# A nanobody against flavodoxin, mutation by mutation

The nanobody covers a patch of flavodoxin made mostly of loops, bordered by a helix with exposed hydrophobic side chains.

Target flavodoxin: MNVLVTTASKHGATAEIGEAIAKVLNARGHATVVMAPEEVEHVDNVDAVIIGSAVYAGHWLKSAKQLIERCQAGLVGIPVWTFSSGPIGDPPKPDEDPVDVADILTAVNTTEHRLFAGKLDVDKLGFAERAIIKALRAPSGDFRDWEAIKSWANEIGAALAG

Starting nanobody: EVQLQASGGGLVQAGGSLRLSCAASGSTFSGLVTAWYRQSPGKERELVAKSFDGEAYYADSVKGRFTISNDAAKNTVDLQMNSLKPEDTAVYYCNAGVSFGLSTSDAEYSVWGQGTQVTVSS

Here is the predicted structure of the unmutated complex.
Amino acid sequence: MNVLVTTASKHGATAEIGEAIAKVLNARGHATVVMAPEEVEHVDNVDAVIIGSAVYAGHWLKSAKQLIERCQAGLVGIPVWTFSSGPIGDPPKPDEDPVDVADILTAVNTTEHRLFAGKLDVDKLGFAERAIIKALRAPSGDFRDWEAIKSWANEIGAALAG
Amino acid sequence: EVQLQASGGGLVQAGGSLRLSCAASGSTFSGLVTAWYRQSPGKERELVAKSFDGEAYYADSVKGRFTISNDAAKNTVDLQMNSLKPEDTAVYYCNAGVSFGLSTSDAEYSVWGQGTQVTVSS
Repeated sequence: MNVLVTTASKHGATAEIGEAIAKVLNARGHATVVMAPEEVEHVDNVDAVIIGSAVYAGHWLKSAKQLIERCQAGLVGIPVWTFSSGPIGDPPKPDEDPVDVADILTAVNTTEHRLFAGKLDVDKLGFAERAIIKALRAPSGDFRDWEAIKSWANEIGAALAG
Repeated sequence: EVQLQASGGGLVQAGGSLRLSCAASGSTFSGLVTAWYRQSPGKERELVAKSFDGEAYYADSVKGRFTISNDAAKNTVDLQMNSLKPEDTAVYYCNAGVSFGLSTSDAEYSVWGQGTQVTVSS
């Protein structure tokens, strides 16, 4: 299967999730490529797509939403899996889907969405963000569940084989 | 250390306009999720408008009438309210925080300003 993984990411943590998914799919024999959403012009000759985005203020990043708008006609005709990344802490919070997800799933004709915990690297934050983190004693660190990510990628790979 | 102060409320006739302003001290709004909420007597506080990364999102009840914007020169987040209705009567609160990509009806990692009263007469 020729598979596209495309992930909108602001600080890289969500892009690393996309890369991990692609590694699992490649190991299973699916020819899988990773592209930034801005680089995807069309999905011709692609058998399946995984679209992921970091979530800010409850919404997917603009580049992922623009990709969906640009490629909608092709996407509705092939299998699509989606994921969001953003929750932090232990347990990760919040645990609800982003507000965009229902419309996104409809636009690409899929029911597949997974919410994964993210990473908060204080070194990548601006001064105002750090001031808020300090004032509220918000949790920082890497909360990503790599076993859940790999398990989901294996589910995708199995579905593509059958 | 970050403190927010909302201002610009008042009494206005239905169909009129007001511009609310949220000033920050101890920080700028750069890189933050900014929002306006409102609360009417006897009701829960509700999101009115939210802004991040050049995108703005609005409650259905205010779409097309309200506009959220940042003014970096004044270090404010403003809410332009047009075509006001009596049901817009509420105390308006500004909010700024870090949303780590999360949908939240409560701004969990954020700070609140003092409210400003908006009253729309029929």

Numbering runs sequentially along each chain, without an antibody scheme. All structures and effects come from computation, not experiment. Mutations are always in the binder, and each mutant is compared with the parent sequence, the best design so far.

## F52Y, S99A, T104G and D106N

In the binder, F52 packs on target Y56, S99 hydrogen-bonds to the target's A57 backbone, T104 grazes target E96, and D106 has no steady partner. If we introduce these mutations, we see tighter predicted binding, and this becomes the parent sequence.

Y52 adds a hydrogen bond to target K10 and packing on A57, while A99 packs on target Y56 and pairs backbone to backbone with A57. Both plausibly help, though neither is tested alone.

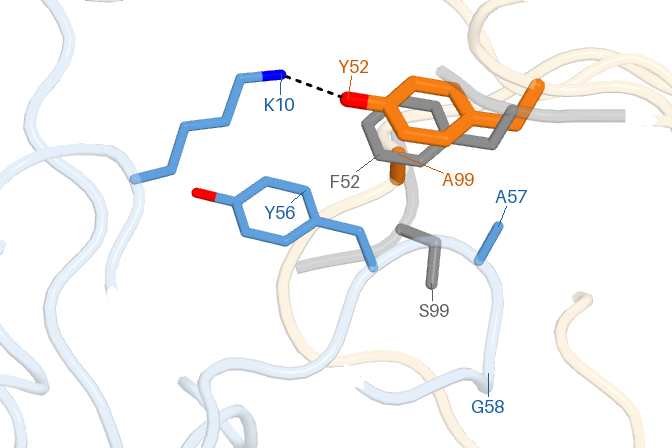
S99A and F52Y near target K10, Y56 and A57, with old side chains gray, new ones orange and target residues blue. Each close-up shows one of several predicted models, with close polar atoms joined by dashes; the description keeps to bonds found in a majority of the models.

## G31V, L32Y, Y109Q and S110G

Binder L32 lies on target A128, E129 and I132, and Y109 on target I88, A138 and P139, bonding to the I88 backbone. G31 and S110 are peripheral. These mutations render the binder far less potent in prediction.

No reliable pose emerges, so I can only suspect that disturbing both hydrophobic contacts is too much.

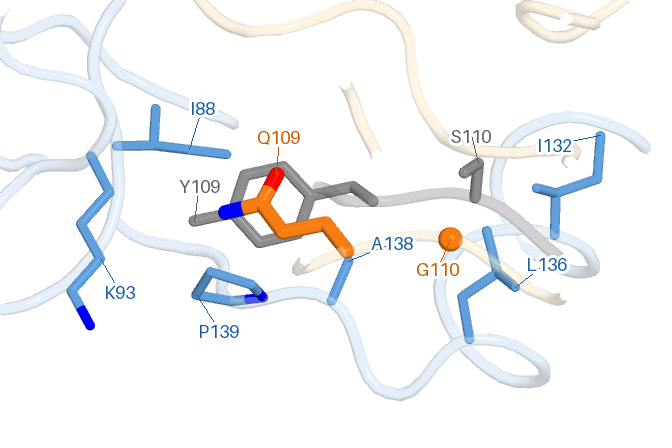
Y109Q and S110G near target I88, L136, A138 and P139.

## G26N, S103N and G104R

Binder G26 brushes target F127, while S103 and G104 skim the target around G58. With these mutations, the predicted grip loosens.

R104 reaches target E96 and V99, but binder V2 leaves the target helix. Replacing glycines may restrict the loops.

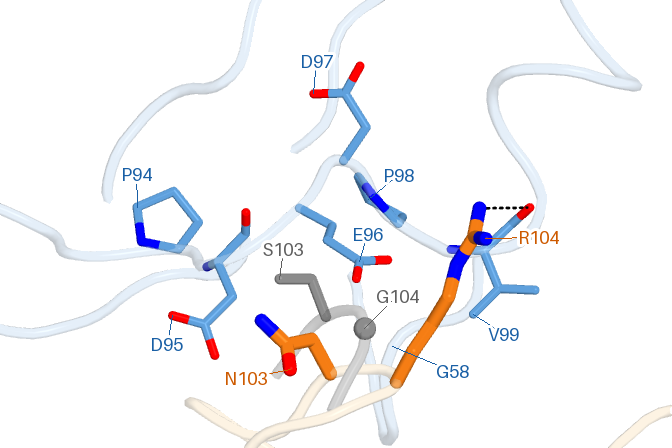
S103N and G104R near target G58, E96 and V99.

## E55L, A96R, V98T and Y109K

Binder V98 packs on target I132 and I133, Y109 sits against target I88, A138 and P139, and E55 and A96 make only glancing contact. Introduce these mutations and we see much looser predicted binding.

The pose is uncertain, but polar and charged groups probably suit this hydrophobic surface poorly.

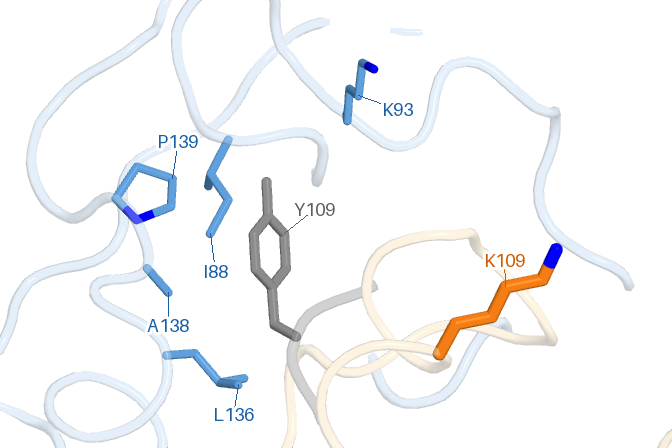
Y109K, laid onto the parent's pose, near target I88, A138 and P139.

## S27R, F100Y and S110P

Binder F100 nestles among target Y56, G86, I88, G118 and L120, while S27 and S110 skirt the helix. The mutations leave the binder less potent in the model.

Y100 bonds to the target's K119 backbone, and R27 packs on target F127 and A131. However, binder E108 loses target K93, and Y109 its bond to target I88, perhaps because proline constrains the neighboring backbone.

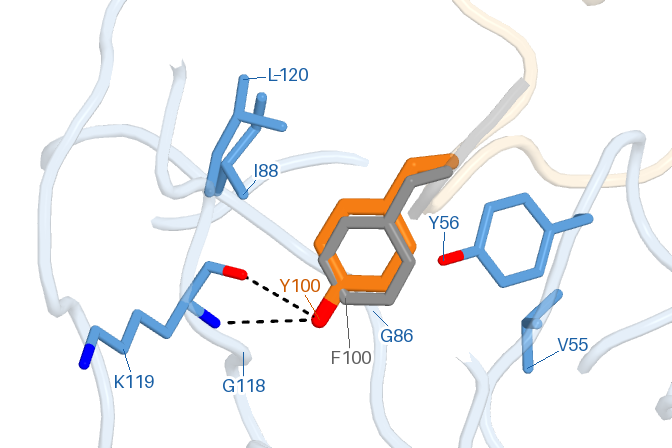
F100Y among target Y56, I88, K119 and L120.

## S27D, A99L and G101A

Binder A99 and G101 form backbone hydrogen bonds with target A57 and V55, respectively, while S27 is marginal. With these mutations, the modelled grip slackens greatly.

L99 reaches target I88, but both backbone bonds vanish. Added bulk probably pries the loops apart.

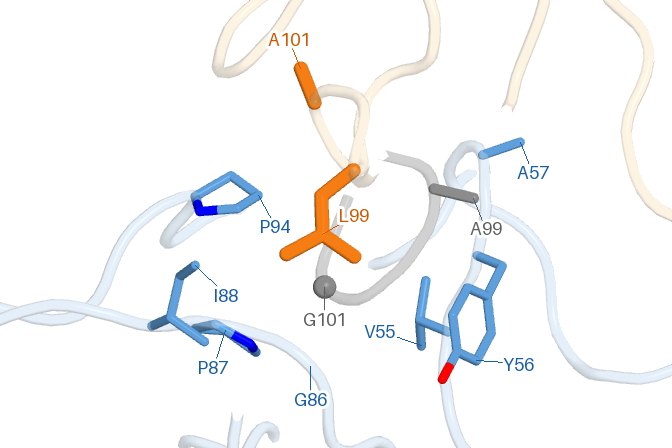
A99L and G101A near target V55, A57 and I88.

## F100E and G101Y

Binder F100 lies between target Y56, I88 and L120, and G101 offers only its backbone to target V55. If we introduce this pair, we see tighter predicted binding, giving a new parent sequence.

E100 retains target Y56 and L120. Y101 gives up the V55 bond but packs on target I88, L120, I133, A138 and P139, and bonds to the P139 backbone. A ring filling this hydrophobic pocket likely outweighs the losses, although the two mutations are not separated.

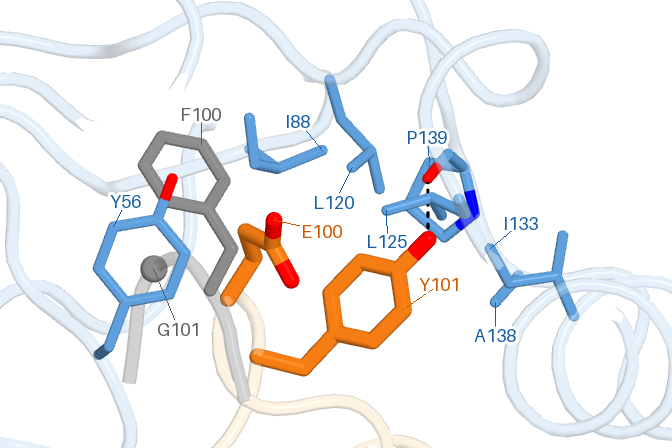
F100E and G101Y among target Y56, I88, L120, I133 and P139.

## S27M, G31Y, E55W and Y101W

Binder Y101 fills that pocket, whereas S27, G31 and E55 scarcely reach the target. These mutations make the binder far less potent in prediction.

No trustworthy pose results. Tryptophan may overfill the pocket, but any of these enlargements could be responsible.

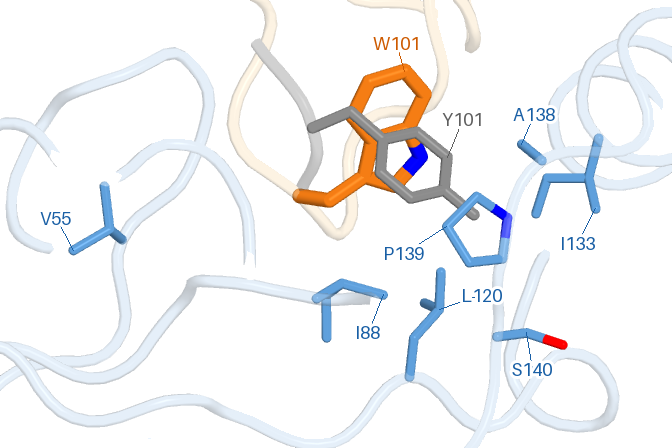
Y101W, laid onto the parent's pose, near target I88, L120, I133 and P139.

## T28F, K50N, Y57T and S110M

Binder K50 bonds to the target's A57 backbone, Y57 packs on target H59, and T28 and S110 sit at the rim. The mutations loosen the computed grip.

N50 and T57 seem too short to hold the target loop, and F28 and M110 add no real packing.

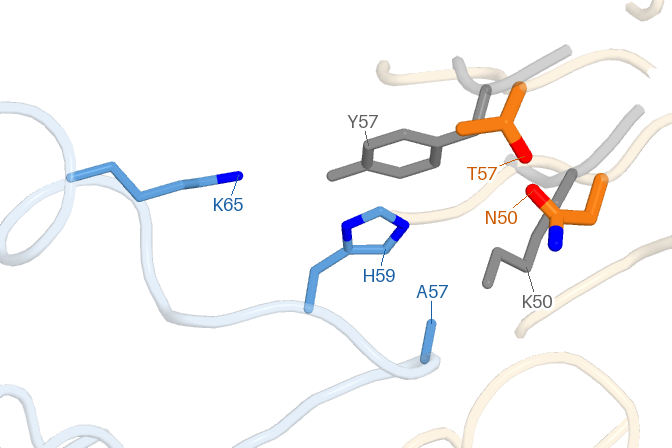
K50N and Y57T near target A57 and H59.

## Y57H, A99L and E100A

Binder Y57 rests on target H59, A99 pairs with target A57, and E100 lies across target Y56 and L120. Introduce these mutations and predicted binding is much looser.

H57 gains a hydrogen bond to target H59, but L99 turns toward target I88 and L120, again losing the backbone bond. Binder Y101 loses target L120 and I133, suggesting that leucine crowds its pocket.

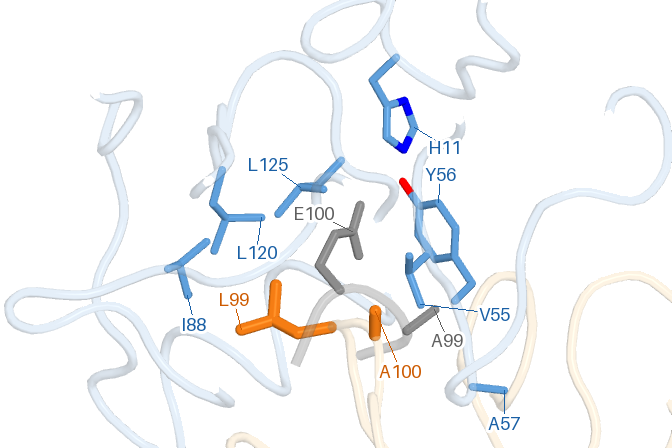
E100A and A99L near target Y56, A57, I88 and L120.

## V33T, S105A and Y109S

Binder V33 packs on target A57, Y109 covers target A138 and P139, and S105 grazes target E96. These mutations render the modelled binder far less potent.

T33 keeps its contact, but S109 hardly reaches the target, making the missing ring the likeliest cause.

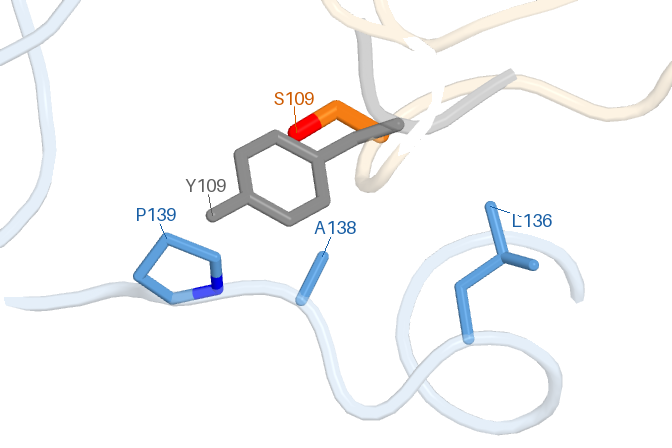
Y109S near target L136, A138 and P139.

## L102H, G104R and N106P

Binder L102 pairs backbones with target G58, while G104 and N106 touch only lightly. After these mutations, the predicted grip stays about as it was, and the parent sequence stands.

H102 keeps the pairing and packs on target A57, and R104 bonds to the target's D97 backbone. The contacts do not explain why this brings no gain.

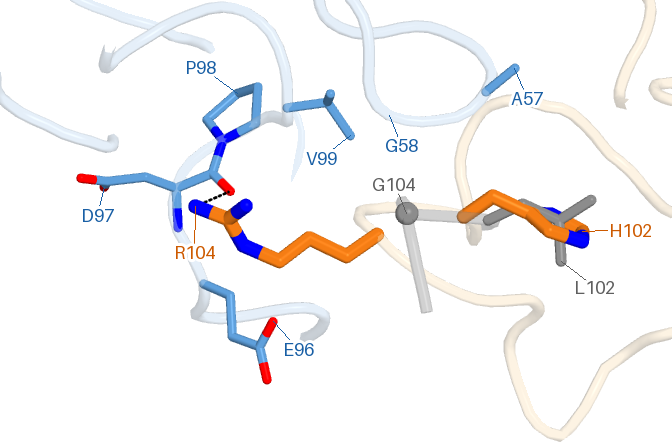
G104R and L102H near target A57, G58, D97 and V99.

## S103R and S105N

Binder S103 packs on target P94, and S105 brushes target E96. If we introduce this pair, predicted binding holds roughly steady, so the parent sequence stays.

R103 extends onto target E96, though without a salt bridge, and binder K50 trades packing on target A57 for a hydrogen bond to H59. These changes may roughly cancel.

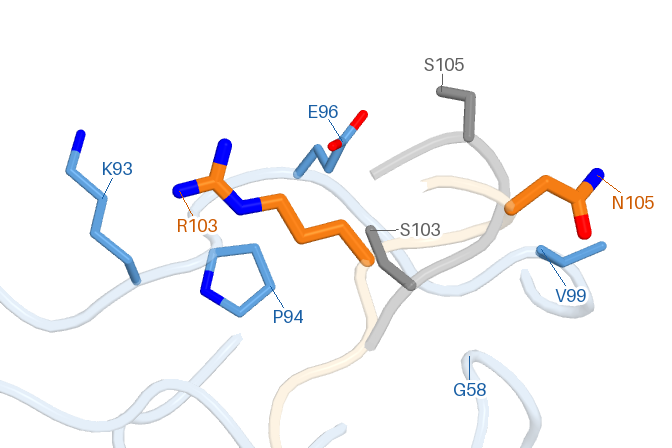
S103R and S105N near target P94, E96 and V99.

## L102W, S103R and S105N

The same pair now comes with a mutation of binder L102, the backbone partner of target G58. Together they render the binder more potent in prediction, and this becomes the parent sequence.

W102 packs on target A57, the G58 bond goes, and binder E108 regains target K93. Only L102W separates this mutant from the previous one, so it earns the credit in this background, perhaps because its broad ring covers the loop better.

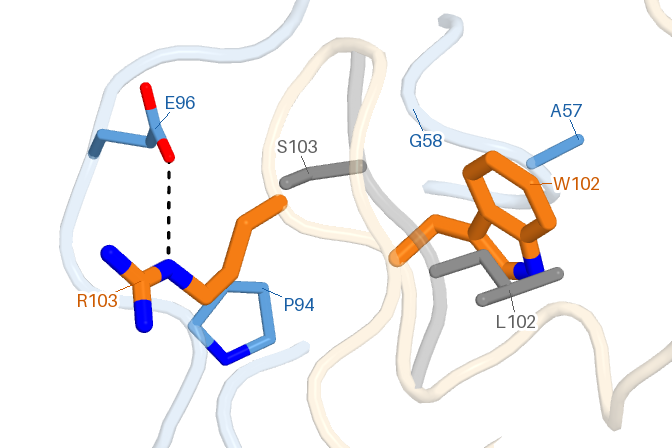
S103R and L102W near target A57, G58, P94 and E96.

## L32F and Y52W

Binder L32 lies on the target helix, and Y52 bonds to target K10 while packing on Y56 and A57. With these mutations, the predicted grip loosens.

F32 keeps the same partners, but W52 abandons target K10 and Y56 for H59, and binder V2 and V98 lose some helix contact. The larger rings probably disturb the fit.

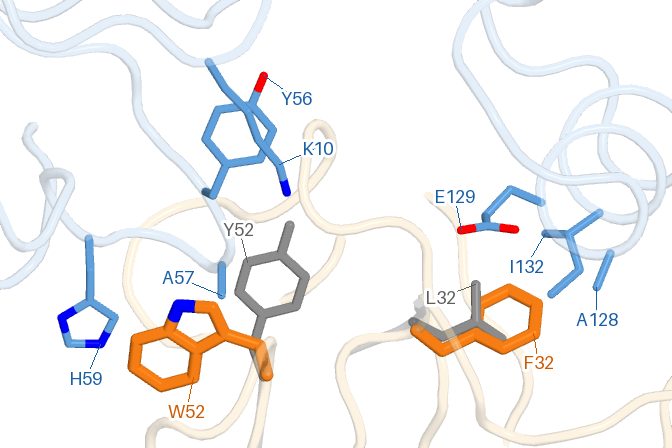
L32F and Y52W near target K10, Y56, H59 and I132.

## K50G, A99R, Y101L and E108K

Binder K50 and A99 hold the target's A57 loop, Y101 occupies the pocket, and E108 packs on target K93. Introduce these mutations and we see far looser predicted binding.

The pose shifts. R99 and K108 form salt bridges with target E129 and D90, respectively, but the hydrogen bonds from binder positions 50, 99 and 101 disappear. Charge pairing apparently cannot replace them.

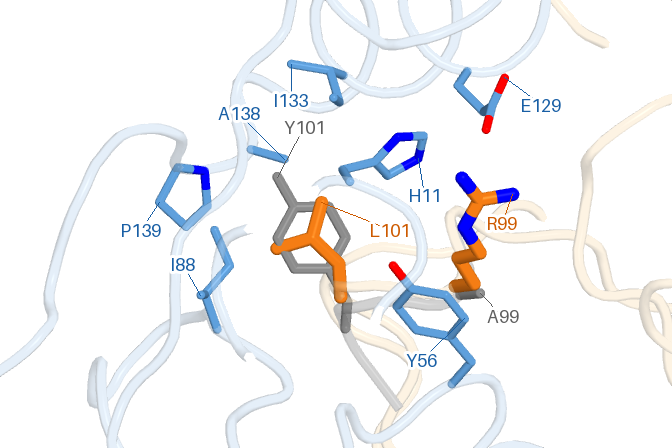
Y101L and A99R near target Y56, I88, E129 and P139.

## What this target wants

The best design carries F52Y, S99A, F100E, G101Y, L102W, S103R, T104G, S105N and D106N. It has a confidently modelled interface and is predicted to bind far better than the start.

Final nanobody: EVQLQASGGGLVQAGGSLRLSCAASGSTFSGLVTAWYRQSPGKERELVAKSYDGEAYYADSVKGRFTISNDAAKNTVDLQMNSLKPEDTAVYYCNAGVAEYWRGNNAEYSVWGQGTQVTVSS

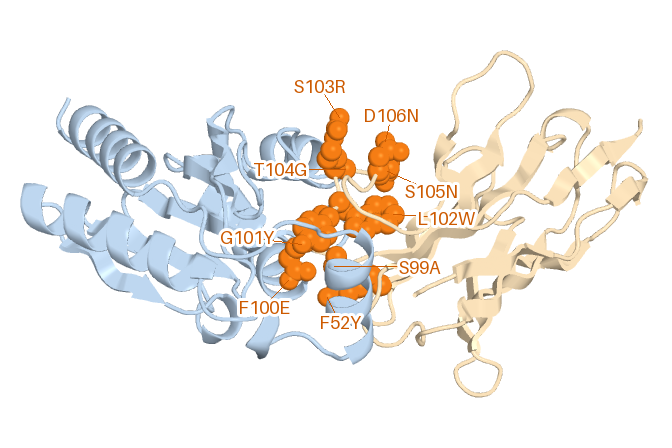
The whole final complex, with the target pale blue, the binder pale orange and side chains that differ from the start as orange spheres.

Along the target's Y56 to H59 loop, the predictions favor a binder with a long hydrogen-bond donor at 50, tyrosines at 52 and 57, tryptophan at 102, and a small residue at 99 that permits backbone pairing. The pocket lined by target I88, L120, I133 and P139 suits a tyrosine at binder position 101, alongside glutamate at 100. Binder Y109 covers target A138 and P139, while the aliphatic V2, L32, V98 and V111 hold the helix around target I132.

The predictions argue against bulk at binder position 99 and against replacing Y101 or Y109, although those mutations always come with others. They also give little reason to trade close packing and backbone hydrogen bonds for new charged contacts at the rim.